The target was a CENP-V/GFA domain-containing protein from Pseudomonadota, possibly one domain of it.

Target sequence: MLPLPLFGGCACGAVRYRVDAEPEETGYCHCRICQKSNAAPAVPWAVIPLTGFAYVAGELGLWRSSEDGERRFCVKCGTPMEFRVRDGETVGLNIVTLDQPELIEPQCHVWCSAQLAWFDTADDLPRRAEG

Starting antibody Fv, numbered sequentially along its heavy (H:) and light (L:) chains: VH: DVQLQESGPSLVKPSQTLSLTCSVTGDSITSFGWSWIRKFPGNRLEYMGFVTSSGRTYYNPSLKSRISITRDTSKNQYYLDLNSVTTEDTATYYCANTDGDYWGQGTLVTVSA VL: DIVLTQSPATLSVTPGNSVSLSCRASQSVYLNLHWYQQKSHESPRLLIKYAQHLGSGIPSRFSGSGSGTDFTLSINSVETEDFGMYFCQQLQGQPFTFGGGTKLEIK

Predicted starting complex, target first:
């Protein structure tokens, strides 16, 4: 249903990527590491198979945020791009880095136990206290 | 060093099927998306379609029922079939990766009775 | 279909001078625009990808700028090997489309 391929990138244009697969899952993450790493109250993400995702331009910084977790960002402007488990088969793409973020809507909320009290969304989506 | 080479007939009669092969060396065809592009007399380029690294295909609607792009990962080749050709399909046909970094040499196909 | 309009159709230049080529899209393509060079009897050569990124092996006298609907390819100090056809291509909307081309020729 999505008009694949989809493209996106960082705020400065230096990092570009292509998505060639439908998301397996989408949602908002309210966890503290997502809040801090994105400087935002929640992060809308899409889980994309790695066989359908490629960076096509630019240099990525890498932060190993946990034993198995990796977060990539644009080295030029700092835009946080994605989260993945090292050696995993998917990437958690930050939806708002898409050129057309309106095409992929989050379908759930996770880690609502860390949701900031002054921040909410106007939806009836499923909510989980943890992941 | 990724290299692409088109092969197939240089002359096809109207109403027949034009079939071309793109042979890829230097990497697996599952590493990229792969496209067919043609250049008409008069320097007009047309993007015919592509196949993604996962095997999903996209076709130019102007060719919709006539075009098929397939691949054989064991031979590291992908193919163009264009049905029911007319003289308006006379062009130089190129294979390329979808991002445009690698192109074949191009092959002129003339459609003539 | 997204229409790409290239101007001028032909540009005559003395080697050593600089030129700019224009590509205008009928709707926003964001940064999803490539520039190609094609010399006689050769395949297209990717010069600029995603509006501003230099293709592999491309001399730094080539540069790209623009976003949305208006894009420019700049060639600083044109060399004799630069003469030929230049095409823009959008990857935003299917079908992907090319501009009509600009011929760069010696003055």
């Amino acid at each position: 249903m999505l008009p694949l391929p989809l493209f996106g990138g960082c705020a400065c244009g230096a990092v570009r990527y292509r998505v060639d697969a439908e998301p397996e899952e989408t949602g908002y993450c309210h966890c503290r590491i997502c809040q801090k790493s994105n400087a935002a109250p929640a992060v809308p993400w899409a889980v994309i198979p790695l066989t359908g995702f490629a960076y096509v331009a630019g240099e990525l910084g890498l932060w190993r945020s946990s034993e198995d977790g990796e977060r990539r960002f644009c080295v030029k402007c700092g835009t946080p791009m994605e989260f993945r488990v090292r050696d995993g088969e998917t990437v958690g793409l930050n939806i708002v880095t898409l050129d057309q973020p309106e095409l992929i809507e989050p379908q759930c909320h996770v880690w609502c136990s860390a949701q900031l009290a002054w921040f909410d969304t106007a939806d009836d989506l499923p909510r989980r206290a943890e992941g | 060093d990724v290299q692409l080479q088109e092969s197939g007939p240089s002359l096809v009669k109207p109403s027949q099927t034009l079939s071309l092969t793109c042979s890829v060396t230097g990497d697996s065809i599952t590493s990229f998306g792969w496209s067919w592009i043609r250049k008409f007399p008069g320097n007009r380029l047309e993007y015919m379609g592509f196949v993604t690294s996962s095997g999903r295909t996209y076709y130019n609607p102007s060719l919709k029922s006539r075009i098929s792009i397939t691949r054989d990962t064991s031979k590291n080749q992908y193919y163009l079939d264009l049905n029911s050709v007319t003289t308006e399909d006379t062009a130089t046909y190129y294979c390329a990766n979808t991002d445009g970094d690698y192109w074949g040499q191009g092959t002129l196909v003339t459609v003539s009775a | 279909d997204i229409v790409l309009t290239q101007s001028p159709a032909t540009l005559s230049v003395t080697p050593g001078n600089s030129v700019s080529l224009s590509c205008r899209a009928s709707q926003s393509v964001y940064l999803n625009l490539h520039w190609y060079q094609q010399k006689s009897h050769e395949s297209p050569r990717l010069l600029i990808k995603y509006a501003q990124h230099l293709g592999s092996g491309i001399p730094s006298r080539f540069s790209g700028s623009g976003s949305g609907t208006d894009f420019t390819l700049s060639i600083n100090s044109v060399e004799t090997e630069d003469f030929g056809m230049y095409f823009c291509q959008q990857l935003q909307g299917q079908p992907f489309t090319f501009g009509g081309g600009t011929k760069l020729e010696i003055k």

All structures here were predicted, and every outcome was computed from them rather than measured.

The first trial combined H:R56H/L:L31F. H:Arg56 had only grazed target Leu4 and Glu22, while L:Leu31 in CDR-L1 lay against target Arg16. Predicted affinity was lower. The histidine made no steady contact, and the phenylalanine touched both Arg16 and Gly13 of the target, but L:Gln52 lost its hydrogen bond to the Gly13 backbone. The larger ring may have crowded that loop, though either change could have been responsible.

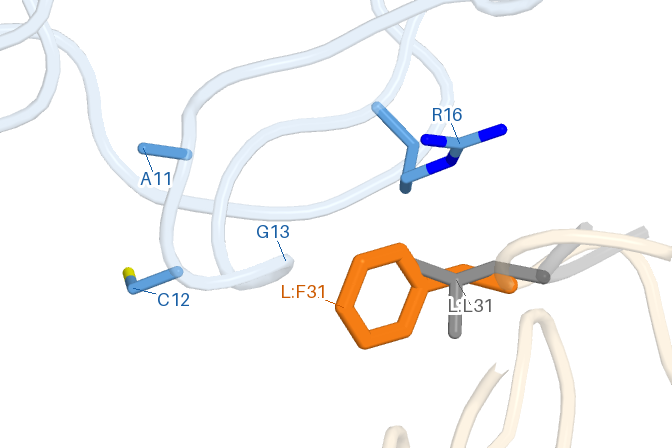
L:L31F beside target Ala11, Cys12, Gly13 and Arg16, with the old side chain gray, the new one orange and the target blue. These views use one predicted model apiece and draw its polar contacts as dashes; the text follows the consensus of the predictions, so the two can differ.

L:L91G removed a CDR-L3 side chain that rested on target Phe7. The variant was far less likely to bind, by the model, and could not be placed reliably on the target. Glycine probably left a gap beside the aromatic ring and may also have loosened the loop.

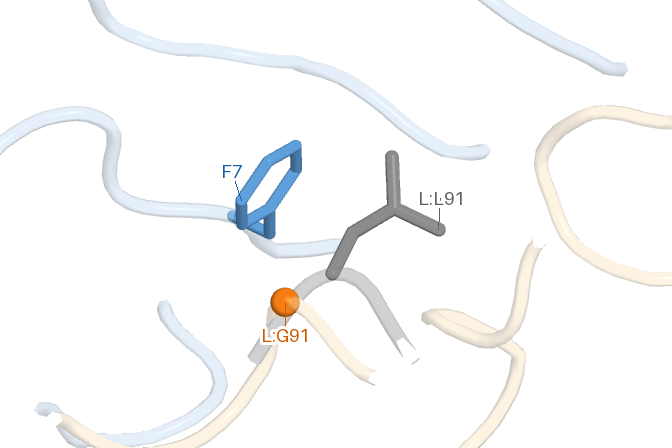
L:L91G next to target Phe7.

H:D99V/L:L91Y replaced both the CDR-H3 aspartate that formed a salt bridge with target Arg18 and the leucine on target Phe7. The calculation strongly disfavored the pair, and no dependable complex emerged. Valine cannot pair with a charge, and tyrosine may have been too bulky for the leucine's space, but the two effects were not separated.

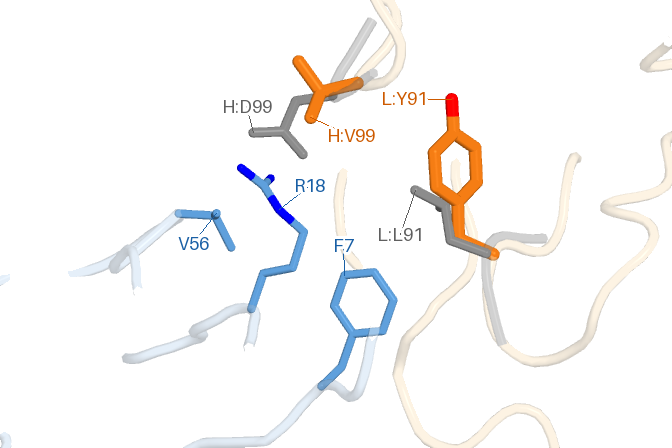
H:D99V/L:L91Y with target Phe7, Arg18 and Val56.

L:Y30P changed the CDR-L1 tyrosine that lay across target Asp99 and Gln100. This made a much poorer predicted binder. Proline still touched the target's Asp99 but no longer Gln100, and a new contact between L:Leu31 and target Gly13 did not compensate. The small ring probably covered too little surface, and its constrained backbone may have reshaped the loop.

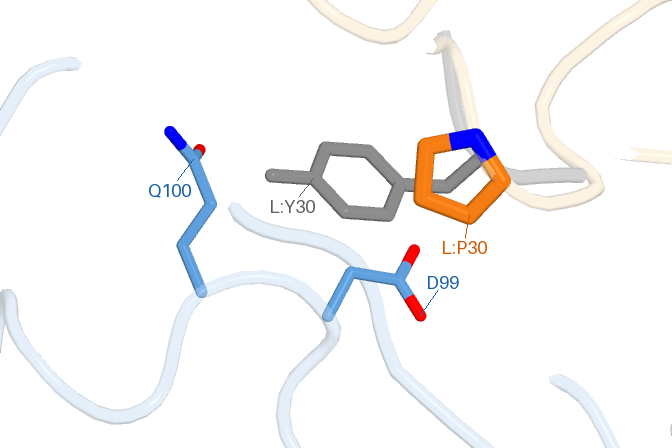
L:Y30P against target Asp99 and Gln100.

L:N32D/L:L91V altered two residues in contact with target Phe7, of which L:Asn32 also hydrogen-bonded to target Arg16 and Asp99. Predicted affinity was far lower, and the binding position became uncertain. Aspartate lacks the amide's hydrogen-bond donor and would put a negative charge near target Asp99. The shorter valine may also have fallen short of Phe7.

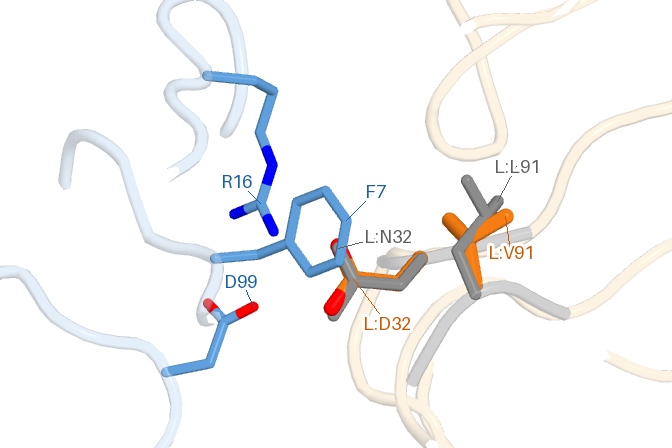
L:N32D/L:L91V laid onto the parent's pose, with target Phe7, Arg16 and Asp99.

Next came L:H53F/L:Q92A. L:His53 in CDR-L2 had hydrogen-bonded to the backbone of target Gly13 and Ala14 and touched Ala14 and Ala57, while L:Gln92 bonded to target Gln100. The calculation disfavored this variant. Phenylalanine kept the packing without the hydrogen bonds, and alanine made no lasting contact. L:Lys49 also lost its bond to the target Val56 backbone, although H:Arg56 gained one to that of target Leu2. The net loss of polar contacts was a plausible cause.

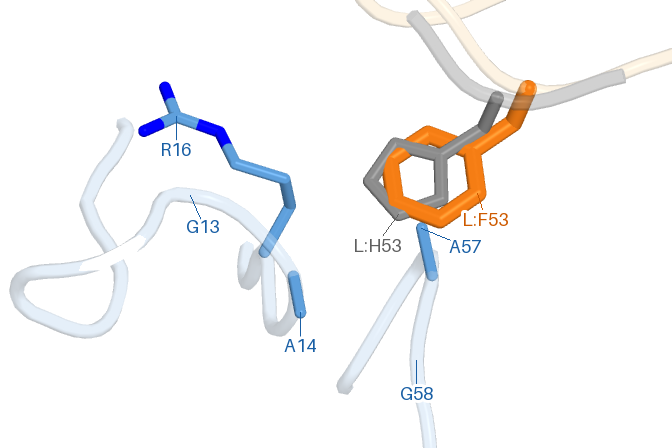
L:H53F among target Gly13, Ala14, Arg16, Ala57 and Gly58.

H:D99Q/L:N32I exchanged the acid paired with target Arg18 and the asparagine that met target Phe7, Arg16 and Asp99. By the model, binding was much less likely, and no clear arrangement of the two proteins was found. Glutamine carries no charge and isoleucine's side chain cannot hydrogen-bond, so two polar anchors were probably weakened at once.

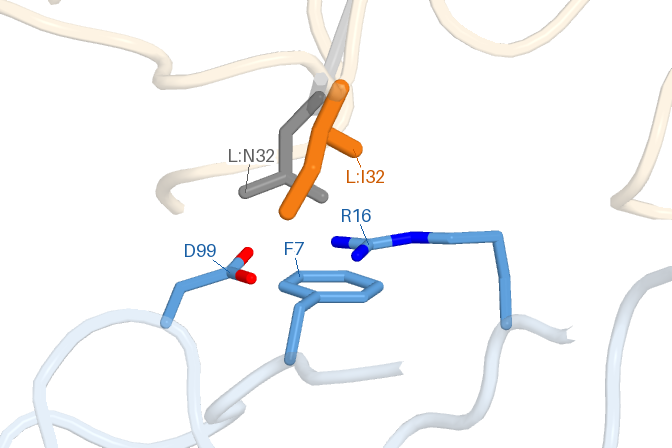
L:N32I near target Phe7, Arg16 and Asp99.

In H:T52N/H:D99E, the residues replaced were a CDR-H2 threonine touching target Asp20 and, again, the aspartate paired with target Arg18. Predicted affinity was higher, and this variant became the parent sequence. Glutamate kept the salt bridge and also reached target Val56, whereas the asparagine only brushed Asp20 and H:Tyr58 lost contact with target Leu4. The same charge on a longer side chain seemed the likelier source of the gain, though it was not tested alone.

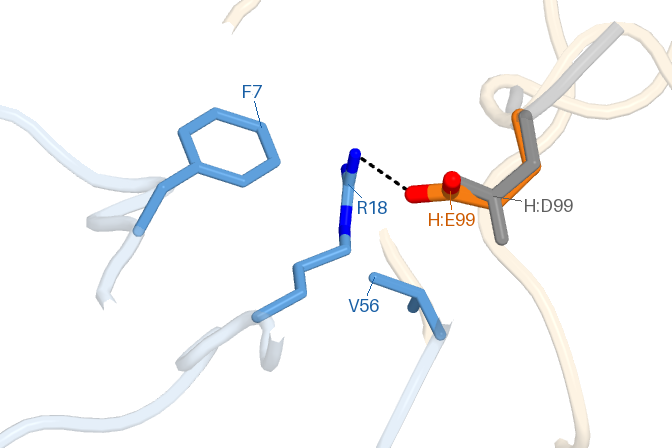
H:D99E with target Phe7, Arg18 and Val56.

H:E99I/L:Y50R removed that glutamate from target Arg18 and Val56, along with the CDR-L2 tyrosine that lay against target Phe7, Arg16 and Val56. The result was a far poorer predicted binder that the model could not position with confidence. Isoleucine could not keep the salt bridge, and arginine would bring a positive charge close to target Arg16. Either could have been enough.

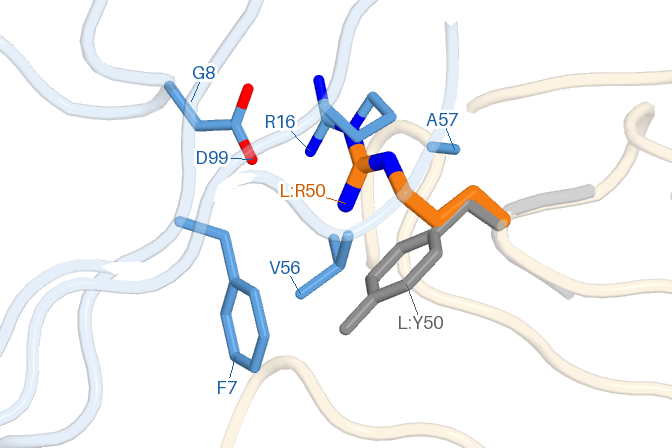
L:Y50R laid onto the parent's pose, with target Phe7, Gly8, Arg16, Val56, Ala57 and Asp99.

H:T30K/L:Q94S changed a CDR-H1 threonine with no steady target contact and a CDR-L3 glutamine bonded to the backbone of target Leu4. Predicted affinity was about the same, and the parent sequence was kept. Neither new side chain engaged the target consistently, but H:Tyr58 returned to Leu4 and H:Thr98 formed a hydrogen bond with target Arg18. These gains may have offset the lost bond, or that bond may have mattered little.

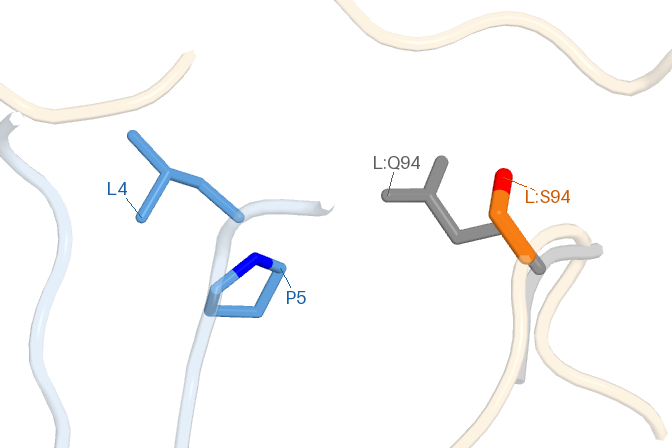
L:Q94S beside target Leu4 and Pro5.

H:T98D replaced a CDR-H3 threonine that, in the parent sequence, only skimmed target Arg18. The calculation favored this change, and it was carried forward. The aspartate formed a salt bridge with Arg18 alongside that of H:Glu99. The added attraction apparently outweighed any repulsion from target Asp20 nearby.

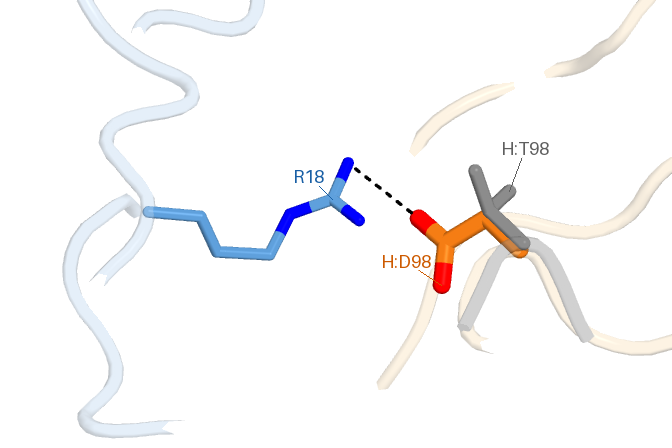
H:T98D next to target Arg18.

H:F50S/L:K49E changed a CDR-H2 phenylalanine that had no steady target contact in this parent and a framework lysine bonded to the backbone of target Val56. Predicted affinity was much lower. Serine likewise made no lasting contact, glutamate only grazed Val56, and L:Gln94 lost its bond to target Leu4. Glutamate cannot donate a hydrogen bond to a backbone carbonyl as lysine can, though removing the phenylalanine ring may also have contributed.

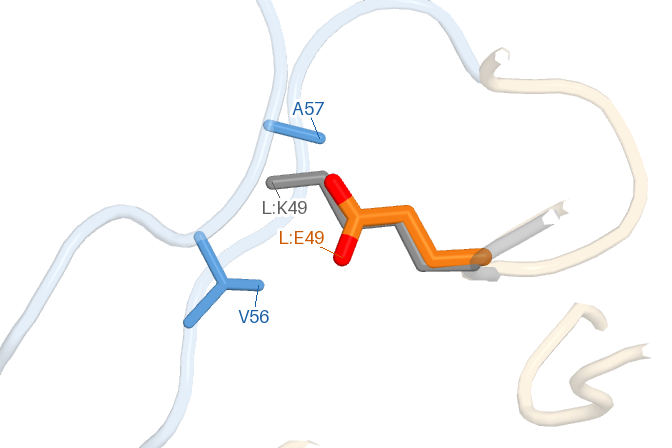
L:K49E near target Val56 and Ala57.

L:Y50N changed only the tyrosine lying against target Phe7, Arg16 and Val56. The model rated the variant far less likely to bind and gave it no trustworthy position on the target. Since neither asparagine nor arginine had preserved the complex, the broad aromatic face was probably what this site needed.

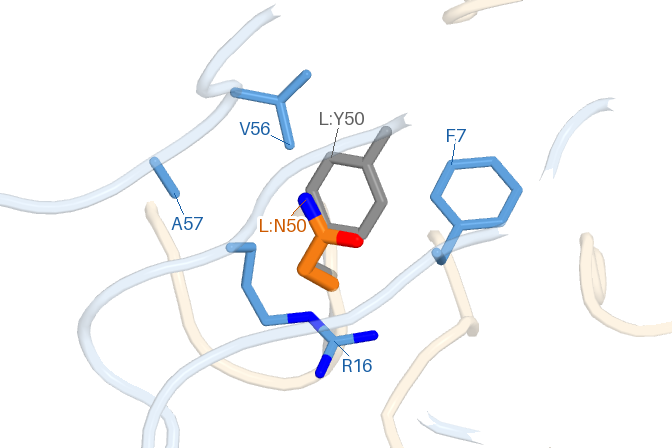
L:Y50N among target Phe7, Arg16, Val56 and Ala57.

L:Y30F/L:Q92T altered the tyrosine on target Asp99 and Gln100 and the glutamine hydrogen-bonded to that same Gln100. The variant was a better predicted binder and became the parent sequence. Phenylalanine kept both contacts, suggesting that the hydroxyl was dispensable, while threonine made only slight contact with Gln100. Elsewhere, H:Phe50 settled on target Pro5, H:Arg56 formed a salt bridge with target Glu22, and H:Asp98 packed against target Arg18. The local contacts did not explain the gain, which may have come from a small shift of the whole Fv.

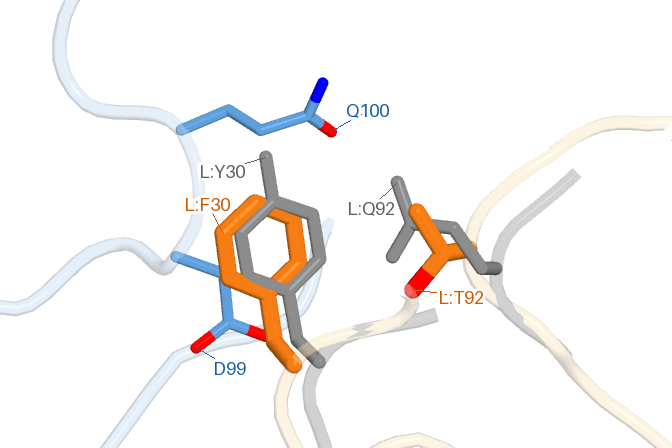
L:Y30F/L:Q92T against target Asp99 and Gln100.

L:K49E was then tried alone, again replacing the lysine bonded to the target Val56 backbone. It was strongly disfavored by the calculation. Glutamate hardly reached Val56, and two CDR-H3 packing contacts disappeared: H:Asp98 with target Arg18 and H:Glu99 with Val56. This change was thus enough for a large predicted loss without H:F50S. Besides losing the hydrogen bond, the new acid may have repelled the acidic CDR-H3.

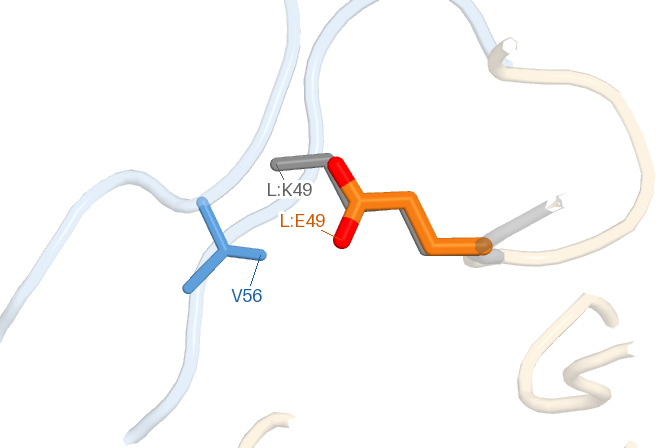
L:K49E beside target Val56.

The best design overall carried H:T52N/H:T98D/H:D99E/L:Y30F/L:Q92T. Its predicted affinity was far higher than that of the starting Fv, and its interface was modelled with confidence.

Final sequence: VH: DVQLQESGPSLVKPSQTLSLTCSVTGDSITSFGWSWIRKFPGNRLEYMGFVNSSGRTYYNPSLKSRISITRDTSKNQYYLDLNSVTTEDTATYYCANDEGDYWGQGTLVTVSA VL: DIVLTQSPATLSVTPGNSVSLSCRASQSVFLNLHWYQQKSHESPRLLIKYAQHLGSGIPSRFSGSGSGTDFTLSINSVETEDFGMYFCQQLTGQPFTFGGGTKLEIK

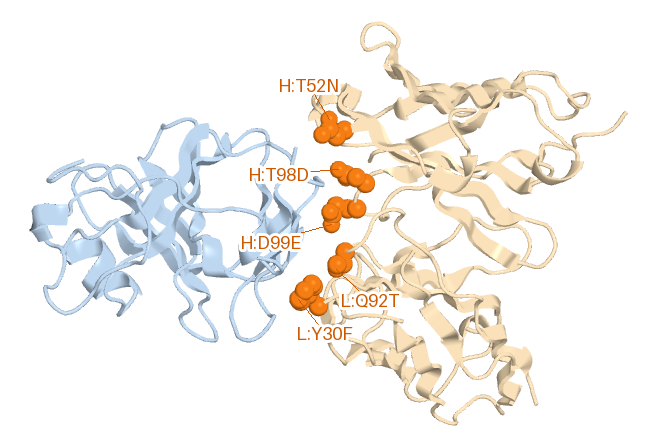
The whole final complex, with the target pale blue, the binder pale orange and the side chains that differ from the start as orange spheres.

The predictions favored a binder that covered target Phe7 and its surroundings with an aromatic ring at L:50 and a leucine at L:91, and that met target Arg18 with acids at H:98 and H:99. They also favored an aromatic ring at L:30 over target Asp99 and Gln100, and a lysine at L:49 bonded to the target Val56 backbone. Asparagine at L:32, bonded to target Arg16 and Asp99, and histidine at L:53, bonded to the target Gly13 and Ala14 backbone, appeared worth keeping, although both were only changed together with other residues. The glutamines at L:92 and L:94 seemed more dispensable.

The changes to avoid, by the calculation, were an acid at L:49, glycine at L:91, proline at L:30 and loss of the ring at L:50. Every variant with an uncharged residue at H:99 was also a far poorer predicted binder, though each carried a second change.